# Side-chain replacements in a minibinder for a bacterial protein tyrosine phosphatase

The target is a bacterial protein tyrosine phosphatase, a type of enzyme that removes phosphate from tyrosine residues.

Target sequence: MKKIRHIIFFCTGNTCRSPMAEGIARKILAKRGVTDMKVESYGLLDLGSVPPAFPAQIACAAHGINISAHRSQKITRQAAEKADLILTMEHMHVDWLIENVSEKLARKAFLITEFGRSDHPAREEPMEIPDPVDEPQRSYNRVFKMLENEIERIISYLITEDKI

Starting binder, a helical chain of 75 residues: SLGERLEEILREFEERMEMLLELYGAMMEALRERLEEEGDEEARRMMEEIAEELRDVVEDVAEKYARRFEEVAAQ

The two are predicted to dock like this:
Amino acid sequence: MKKIRHIIFFCTGNTCRSPMAEGIARKILAKRGVTDMKVESYGLLDLGSVPPAFPAQIACAAHGINISAHRSQKITRQAAEKADLILTMEHMHVDWLIENVSEKLARKAFLITEFGRSDHPAREEPMEIPDPVDEPQRSYNRVFKMLENEIERIISYLITEDKI
Amino acid sequence: SLGERLEEILREFEERMEMLLELYGAMMEALRERLEEEGDEEARRMMEEIAEELRDVVEDVAEKYARRFEEVAAQ
């Protein structure tokens, strides 16, 4: 795997999970002294450039992360092909990217909970990041913590493997 | 020093509270505008829900920082 300089987080709407993941990644990278990483997030849907859901913004702010400037955006072939790594929330997101955007994404698109893990038996139904839409603040806080844990693991993995 | 570590914890807490308050103010202003200018009564319910949820988040953050402060002060 080549050096990683551009990471995309991908979910369905780009209003909850992936904007939180983007903010979390920027914070962790800054703490690790990584200054040359481009981090973006996109969705499967075109929701018309809307801000993140209020509960997602609250969950991030509680951890010192401001995502209020983010606007939802649908992924394009150009954006996906420029990225070095695409991290998704659900298995279907990986399949959708490969089937609808580019078959070449099979080499760079991974479920966030699977990327960078050791070679032990995979579960038949790998863990996914639940969609908190239409759920109370507690669900967004839980999703934030899941994303924070996975992104910390992934960034540590990339540093250890000399990819960033 | 112990004093410097305690001051850092307090400074971080204050920054976190300020960010939450600024976000709360922005959300409430946006919802108030929807209610008053567009007659969107759903905004009233959202304002009440956000205030309640933010209170819970503020309490959790405050508890976290109080625990960190006590742990450092006990060294």
């Amino acid at each position: 795997m080549k050096k990683i300089r551009h990471i995309i987080f991908f979910c369905t709407g780009n209003t909850c999970r992936s904007p939180m993941a983007e903010g979390i990644a920027r914070k962790i990278l800054a703490k690790r002294g990584v200054t040359d990483m481009k981090v973006e997030s996109y969705g499967l849907l075109d929701l018309g450039s809307v801000p993140p859901a209020f509960p997602a913004q609250i969950a991030c702010a509680a951890h010192g992360i401001n995502i209020s400037a983010h606007r939802s955006q649908k992924i394009t072939r150009q954006a996906a092909e420029k990225a070095d790594l695409i991290l998704t929330m659900e298995h279907m997101h990986v399949d959708w990217l490969i089937e609808n955007v580019s078959e070449k994404l099979a080499r760079k698109a991974f479920l966030i909970t699977e990327f960078g893990r050791s070679d032990h038996p995979a579960r038949e139904e790998p863990m996914e990041i639940p969609d908190p839409v239409d759920e109370p603040q507690r669900s967004y806080n839980r999703v934030f913590k899941m994303l924070e844990n996975e992104i910390e693991r992934i960034i540590s993995y990339l540093i250890t493997e000399d990819k960033i | 020093s112990l004093g410097e570590r305690l001051e850092e914890i307090l400074r971080e807490f204050e920054e976190r509270m300020e960010m939450l308050l600024e976000l709360y103010g922005a959300m409430m202003e946006a919802l108030r505008e929807r209610l008053e200018e567009e007659g969107d009564e759903e905004a009233r319910r959202m304002m009440e829900e956000i205030a309640e949820e933010l209170r819970d988040v503020v309490e959790d953050v405050a508890e976290k920082y109080a625990r960190r402060f006590e742990e450092v002060a006990a060294q």

The site on the target comprises Lys27, Phe54, Gln57, Ile58, Ala61, Ala62, His63, Gln137 and Asn141 in helices, with Gly64, Ile65, Asn66 and Ser68 in loops. The binder meets it with two helices. All structures and effects on binding described here come from computation, not experiment.

Every replacement is in the binder. Each candidate is built on and compared with the baseline, the best design so far, and its replacements carry forward only if it brings a predicted gain.

## L23A and E53W

What follows from shrinking Leu23 in helix 1 while enlarging Glu53 in helix 2?

Prediction: A large loss, with no reliable binding pose. In the baseline, Leu23 rests against the target's Gln57 and Ile58, and Glu53 against its Gln137. Alanine may leave a gap, or tryptophan may crowd its neighbours; the pairing hides which matters.

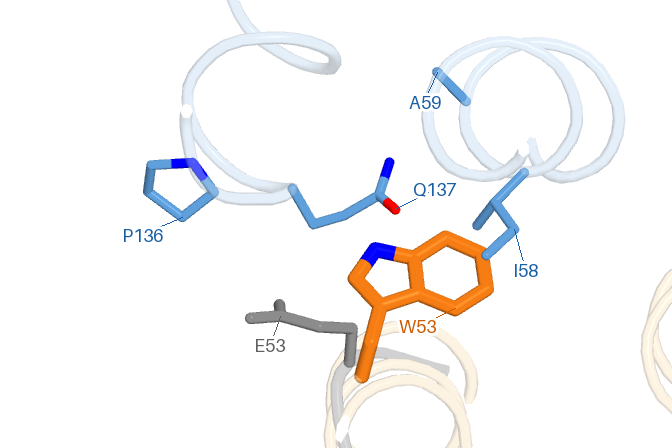
E53W laid onto the baseline pose near target Ile58 and Gln137, with the old side chain gray, the new one orange and target residues blue. The close-ups each come from a single predicted structure, whose polar contacts are dashed; the description keeps to bonds found in a majority of the models.

## M46S

Can small, polar serine stand in for methionine in helix 2?

Prediction: The modelled interface improves, and M46S joins the baseline. Met46 lies against the target's Phe54, whereas Ser46 makes no lasting contact. Binder Ala30 now reaches Phe54 as Leu31 and Ile50 leave it, and Leu20 loses target Ala62. Binder Leu54 meets target Ile58, and Glu53 gains a hydrogen bond to the target's Gln137 backbone. Removing bulk may let the helices settle differently.

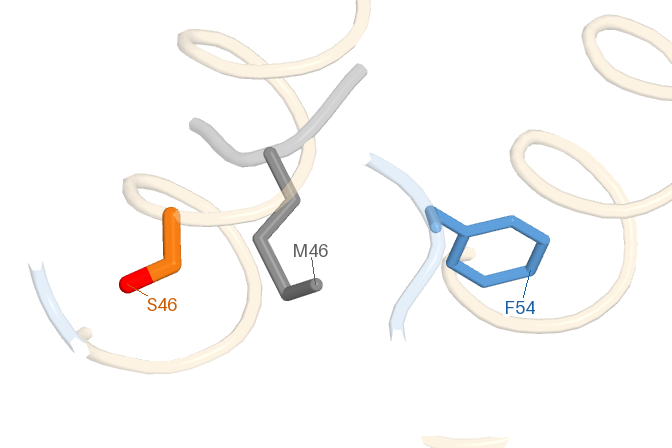
M46S beside the target's Phe54.

## R16Y and I50V

How does the binder fare with an aromatic ring at 16 and a shorter side chain at 50?

Prediction: The modelled interface deteriorates sharply, and no dependable pose emerges. Baseline Arg16 hydrogen-bonds to the target's Ala62 backbone and lies along His63 and Gly64, while binder Ile50 touches target Pro55. Tyrosine lacks arginine's flexible reach and valine offers less packing surface, so either could be responsible.

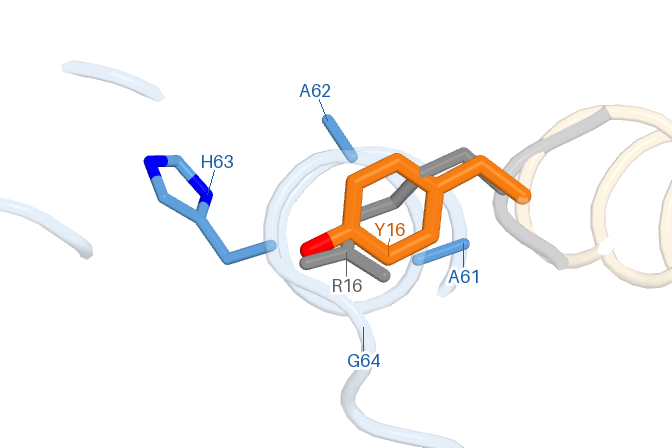
R16Y laid onto the baseline pose near target Ala62, His63 and Gly64.

## L23M and A26L

What if helix 1 carries methionine at 23 and leucine at 26?

Prediction: A large loss, leaving the binder's placement uncertain. In the baseline, Leu23 contacts the target's Gln57 and Ile58, and Ala26 its Phe54. Both new side chains are hydrophobic, so shape or crowding is a likelier problem than polarity, though neither replacement is isolated.

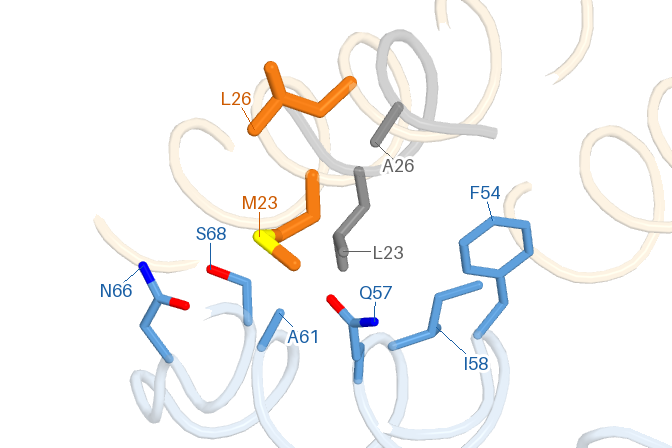
L23M and A26L near target Phe54, Gln57 and Ile58.

## R16L

Can uncharged leucine take over from arginine in helix 1?

Prediction: The modelled interface deteriorates greatly, with no trustworthy pose. Arg16 sits near the target's Lys27, another positive charge, so leucine would remove a possible repulsion. Its side chain cannot hydrogen-bond to the target's Ala62 backbone, however. That bond and the packing along His63 and Gly64 seem to outweigh the charge penalty.

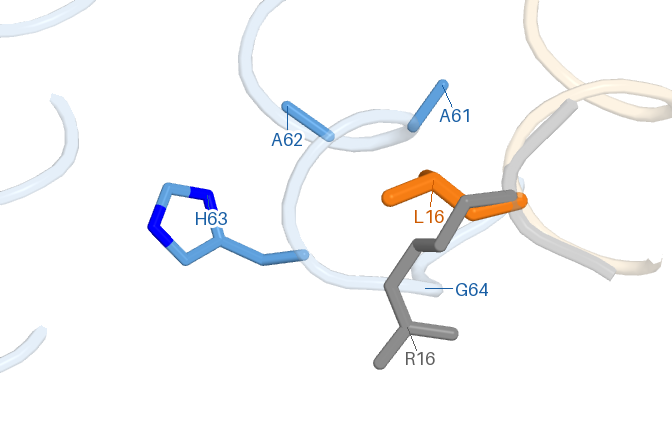
R16L laid onto the baseline pose near target Ala62, His63 and Gly64.

## M19W

What does tryptophan do in place of Met19 in helix 1?

Prediction: It brings a large loss, and the binder finds no convincing position. Met19 lies across the target's Ala61 and loop residues Gly64, Ile65 and Asn66. A broad, rigid ring system may not fit where flexible methionine does.

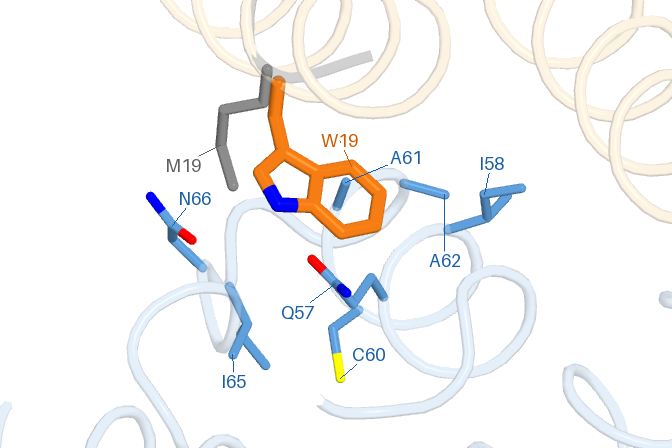
M19W laid onto the baseline pose near target Ala61, Ile65 and Asn66.

## M19L

And what does leucine do at the same position?

Prediction: It brings a large gain, and M19L enters the baseline. Leu19 keeps methionine's contacts with the target's Ala61, Gly64 and Asn66 but gives up Ile65. Leucine is compact, suits helices and has less flexibility to lose on binding, so fit may count for more here than reach.

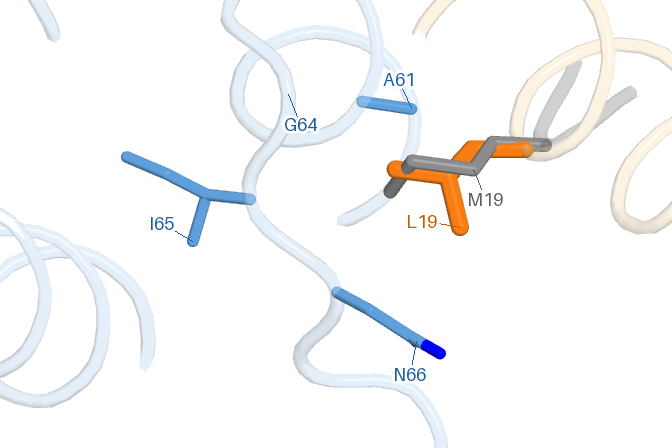
M19L beside target Ala61, Gly64, Ile65 and Asn66.

## L23T

Can threonine serve in place of Leu23?

Prediction: The modelled interface deteriorates markedly. Like leucine, Thr23 touches the target's Gln57 and Ile58, and binder Met27 gains Ile58. Helix 2, however, loses contacts: Met47 with target Phe54, Ile50 with Pro55, and Leu54 with Ile58. Threonine is shorter, more polar and branched next to the backbone, which may alter how the helices sit.

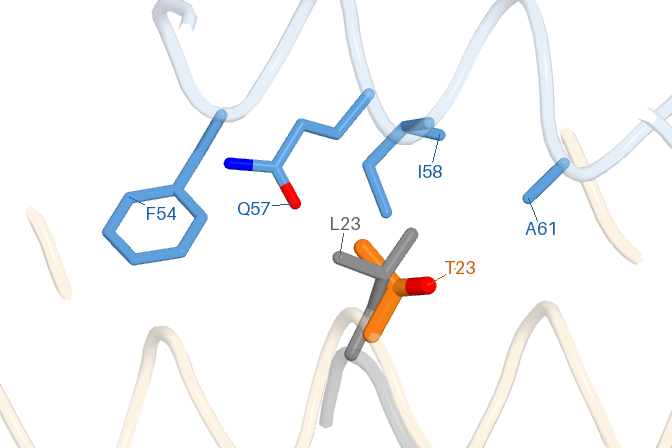
L23T beside target Gln57 and Ile58.

## E15M and L20E

What happens when helix 1 loses a negative charge at 15 and gains one at 20?

Prediction: A large loss follows, without a credible pose. Baseline Glu15 only grazes the target's Gly64, while Leu20 rests on its Ala61. Placing a charge against that nonpolar surface is a plausible cause, but E15M may contribute too.

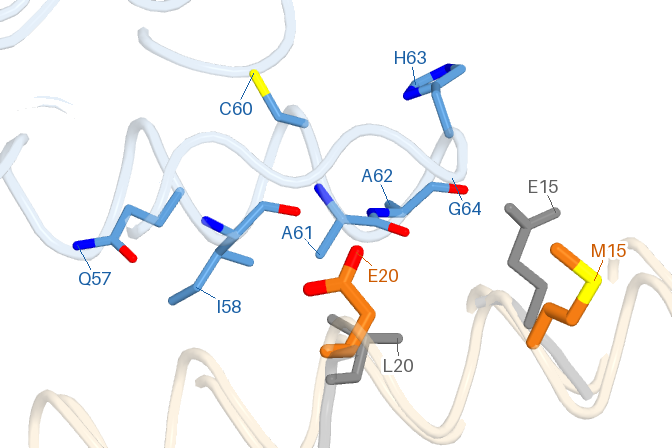
L20E and E15M laid onto the baseline pose near target Ala61 and Gly64.

## E53H

How does histidine compare with Glu53 in helix 2?

Prediction: The modelled interface deteriorates severely, and the docking is unresolved. Glu53 both leans on the target's Gln137 and hydrogen-bonds to its backbone. Histidine can form hydrogen bonds too, but it has a different geometry and lacks the negative charge.

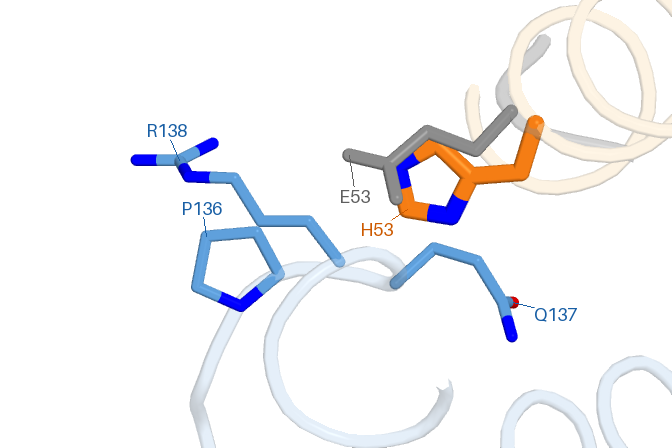
E53H near target Pro136, Gln137 and Arg138.

## M27Q

What comes of exchanging Met27 in helix 1 for polar glutamine of similar length?

Prediction: A large loss. Gln27 still touches the target's Phe54, but binder Ala26 and Met47 lose that ring, and Leu19 leaves target Gly64. New contacts, from binder Leu20 to target Ile58 and from Tyr24 to Phe54 and Ile58, apparently do not compensate. An amide may be a poorer partner for the ring than methionine is.

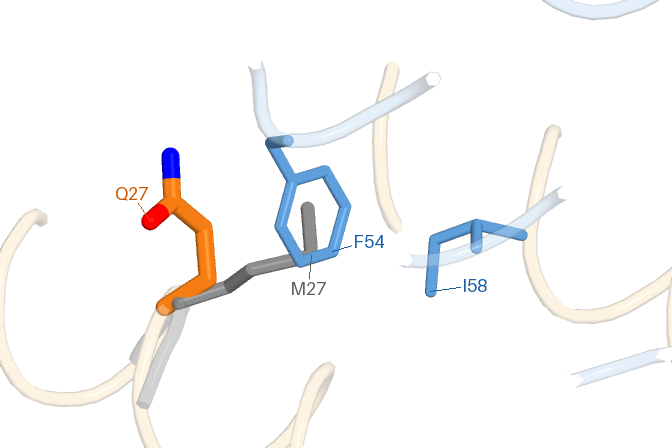
M27Q beside target Phe54 and Ile58.

## I50K

Can lysine substitute for isoleucine in helix 2?

Prediction: The modelled interface deteriorates steeply, and no pose can be trusted. Baseline Ile50 sits against the target's Pro55, next to Phe54. Lysine's positive charge is probably costly to shelter from water on this hydrophobic patch.

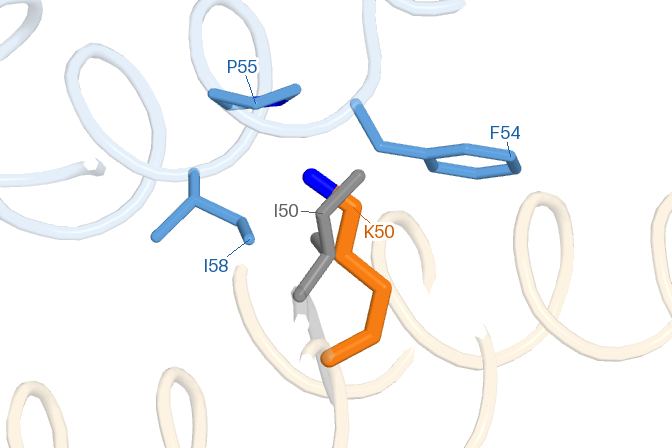
I50K laid onto the baseline pose near target Phe54, Pro55 and Ile58.

## E15D and E53I

What results from shortening the acid at 15 and making position 53 hydrophobic?

Prediction: A large loss, with the binding geometry left in doubt. Baseline Glu15 merely brushes the target's Gly64, whereas Glu53 hydrogen-bonds to its Gln137 backbone. Isoleucine's side chain offers neither that bond nor a charge, making it the likelier cause, although aspartate could also weaken helix 1.

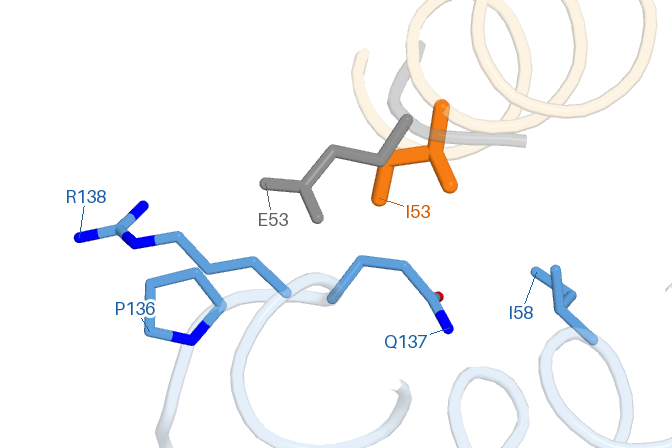
E53I near target Pro136, Gln137 and Arg138.

## L23V

How does valine, shaped like threonine but nonpolar, perform at 23?

Prediction: The modelled interface deteriorates substantially. Val23 keeps leucine's contact with the target's Gln57 but loses Ile58, which binder Met27 picks up. Binder Ala26 and Met47 part from target Phe54, and Ile50 from Pro55. Since valine and threonine both fall short, leucine's length and shape appear to matter beyond its hydrophobicity.

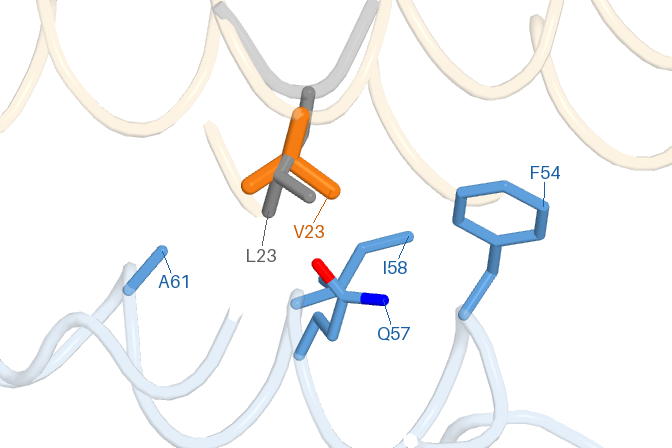
L23V near target Gln57 and Ile58.

## E53Q

What if position 53 keeps its shape but loses its charge?

Prediction: A clear loss. Gln53 preserves both the packing against the target's Gln137 and the hydrogen bond to its backbone, so these contacts do not explain the result. The negative charge itself may help, perhaps because the target's Arg138 is nearby.

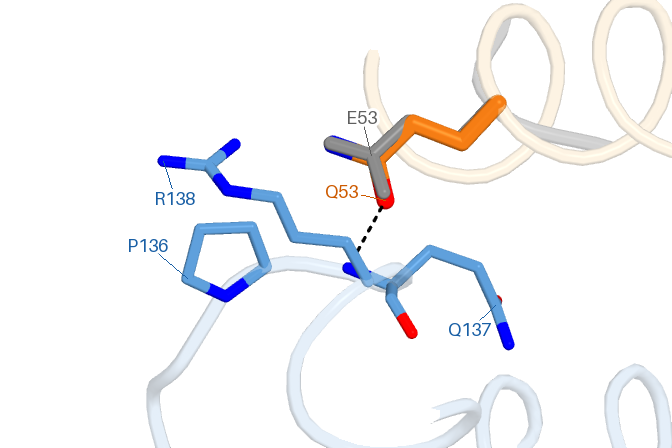
E53Q near target Gln137 and Arg138.

## M27E and E53D

What is the effect of adding an acid at 27 while shortening the one at 53?

Prediction: The modelled interface improves, and both replacements pass into the baseline. Like methionine, Glu27 lies against the target's Phe54. Asp53 stays on target Gln137 without the backbone hydrogen bond, which fits charge mattering more than that bond. Binder Leu20 gains target Ile58, and Ile50 regains Phe54. Packing is lost from binder Arg16 to target Ala62, Leu19 to Gly64, and Leu23 to Ile58. Neither replacement can be credited alone.

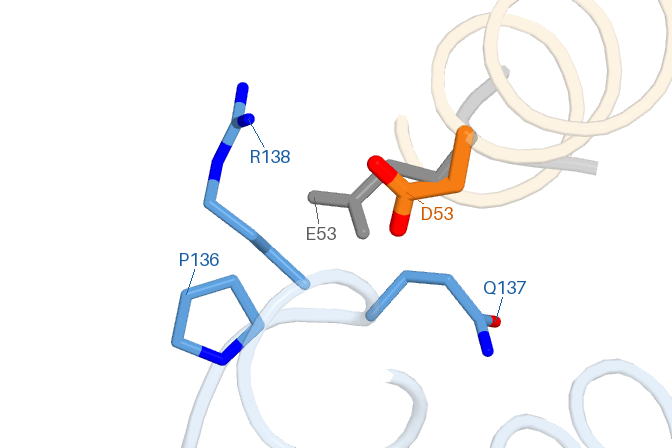
E53D near target Gln137 and Arg138.

## L23T and Y24F

How does threonine at 23 fare on this baseline, with neighbouring Tyr24 stripped of its hydroxyl?

Prediction: A clear loss. Leu23 touches only the target's Gln57, while Thr23 also reaches Phe54 and Ile58, and binder Leu19 regains target Gly64. Phe24, like tyrosine, just skims Phe54. The added contacts do not explain the loss, which agrees with the earlier threonine result but could also involve Y24F.

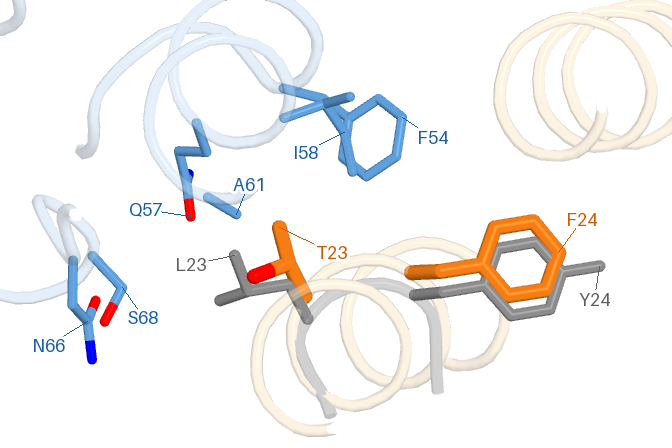
L23T and Y24F near target Phe54, Gln57 and Ile58.

## A26Q

What does a longer, polar side chain do at position 26 of helix 1?

Prediction: The modelled interface is essentially unchanged, so the baseline keeps alanine. In this pose, neither Ala26 nor Gln26 makes lasting contact with the target. Glutamine suits helices and can probably extend into water.

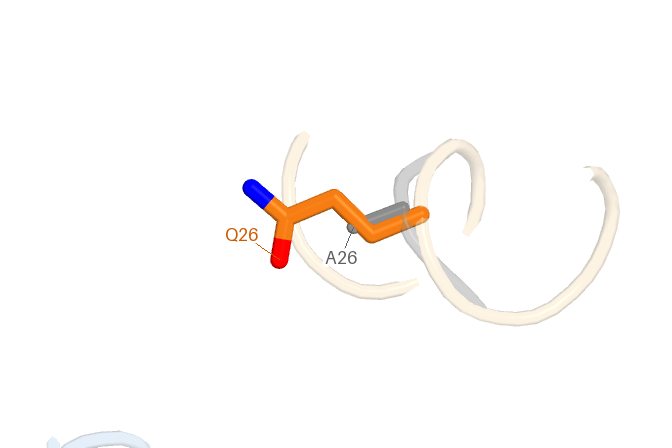
A26Q, with no target residue close enough to be drawn.

## Y24F and E27Q

What happens if helix 1 gives up both the hydroxyl at 24 and the charge at 27?

Prediction: The modelled interface deteriorates heavily. Phe24 loses tyrosine's faint touch on the target's Phe54, while Gln27 stays against that ring as glutamate does. These small contact changes hardly explain the outcome. Glutamine at 27 also brings a predicted loss on its own earlier, but Y24F may share responsibility here.

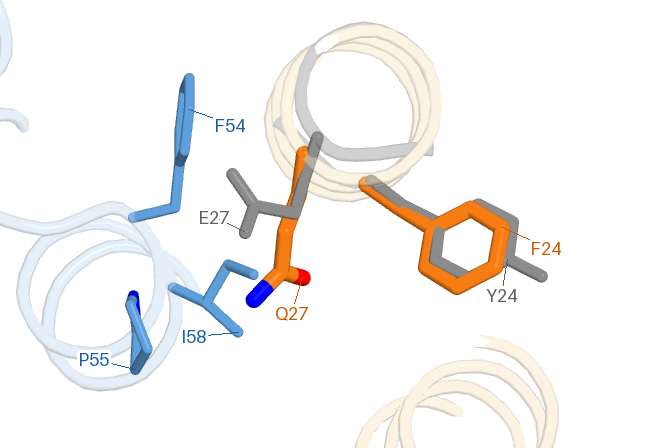
E27Q and Y24F near target Phe54, Pro55 and Ile58, with the old binder laid onto the new pose.

## The final design and what the target asks of a binder

The best design combines M19L, M27E, M46S and E53D. It shows a large predicted gain over the start, and its interface is modelled with confidence.

Final sequence: SLGERLEEILREFEERMELLLELYGAEMEALRERLEEEGDEEARRSMEEIAEDLRDVVEDVAEKYARRFEEVAAQ

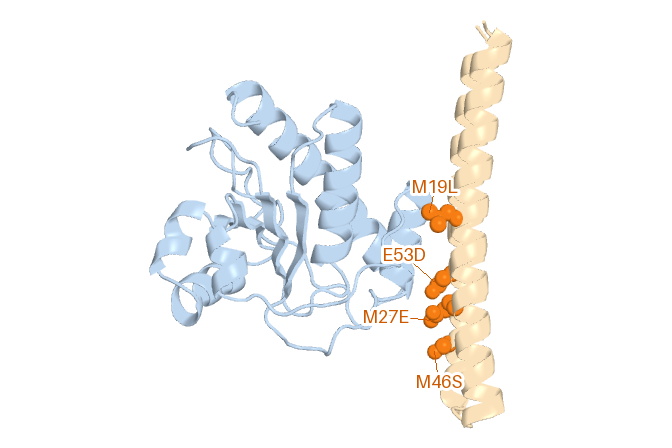
The whole final complex, with the target pale blue, the binder pale orange and side chains that differ from the start as orange spheres.

On binder helix 1, the predictions favor arginine at 16, hydrogen-bonding to the target's Ala62 backbone despite the nearby Lys27. They favor leucines at 19, 20 and 23, which together cover the target's Gln57, Ile58, Ala61, Ala62 and Asn66. Glu27 lies against target Phe54, though its support comes only from its pairing with Asp53. Position 26 tolerates glutamine.

On helix 2, the predictions favor small serine over methionine at 46, hydrophobic isoleucine at 50 against target Phe54, and an acid at 53 beside target Gln137. Binder Val57 adds nonpolar packing on the target's Ile58 and Gln137, and Val61 on its Ala62, although neither is varied.

The predictions argue against leucine at 16, tryptophan at 19, short branched side chains at 23, glutamine at 27, lysine at 50 and removing the negative charge at 53. Overall, they favor a compact hydrophobic face with well-placed charges at its edges, where fit matters more than added contacts.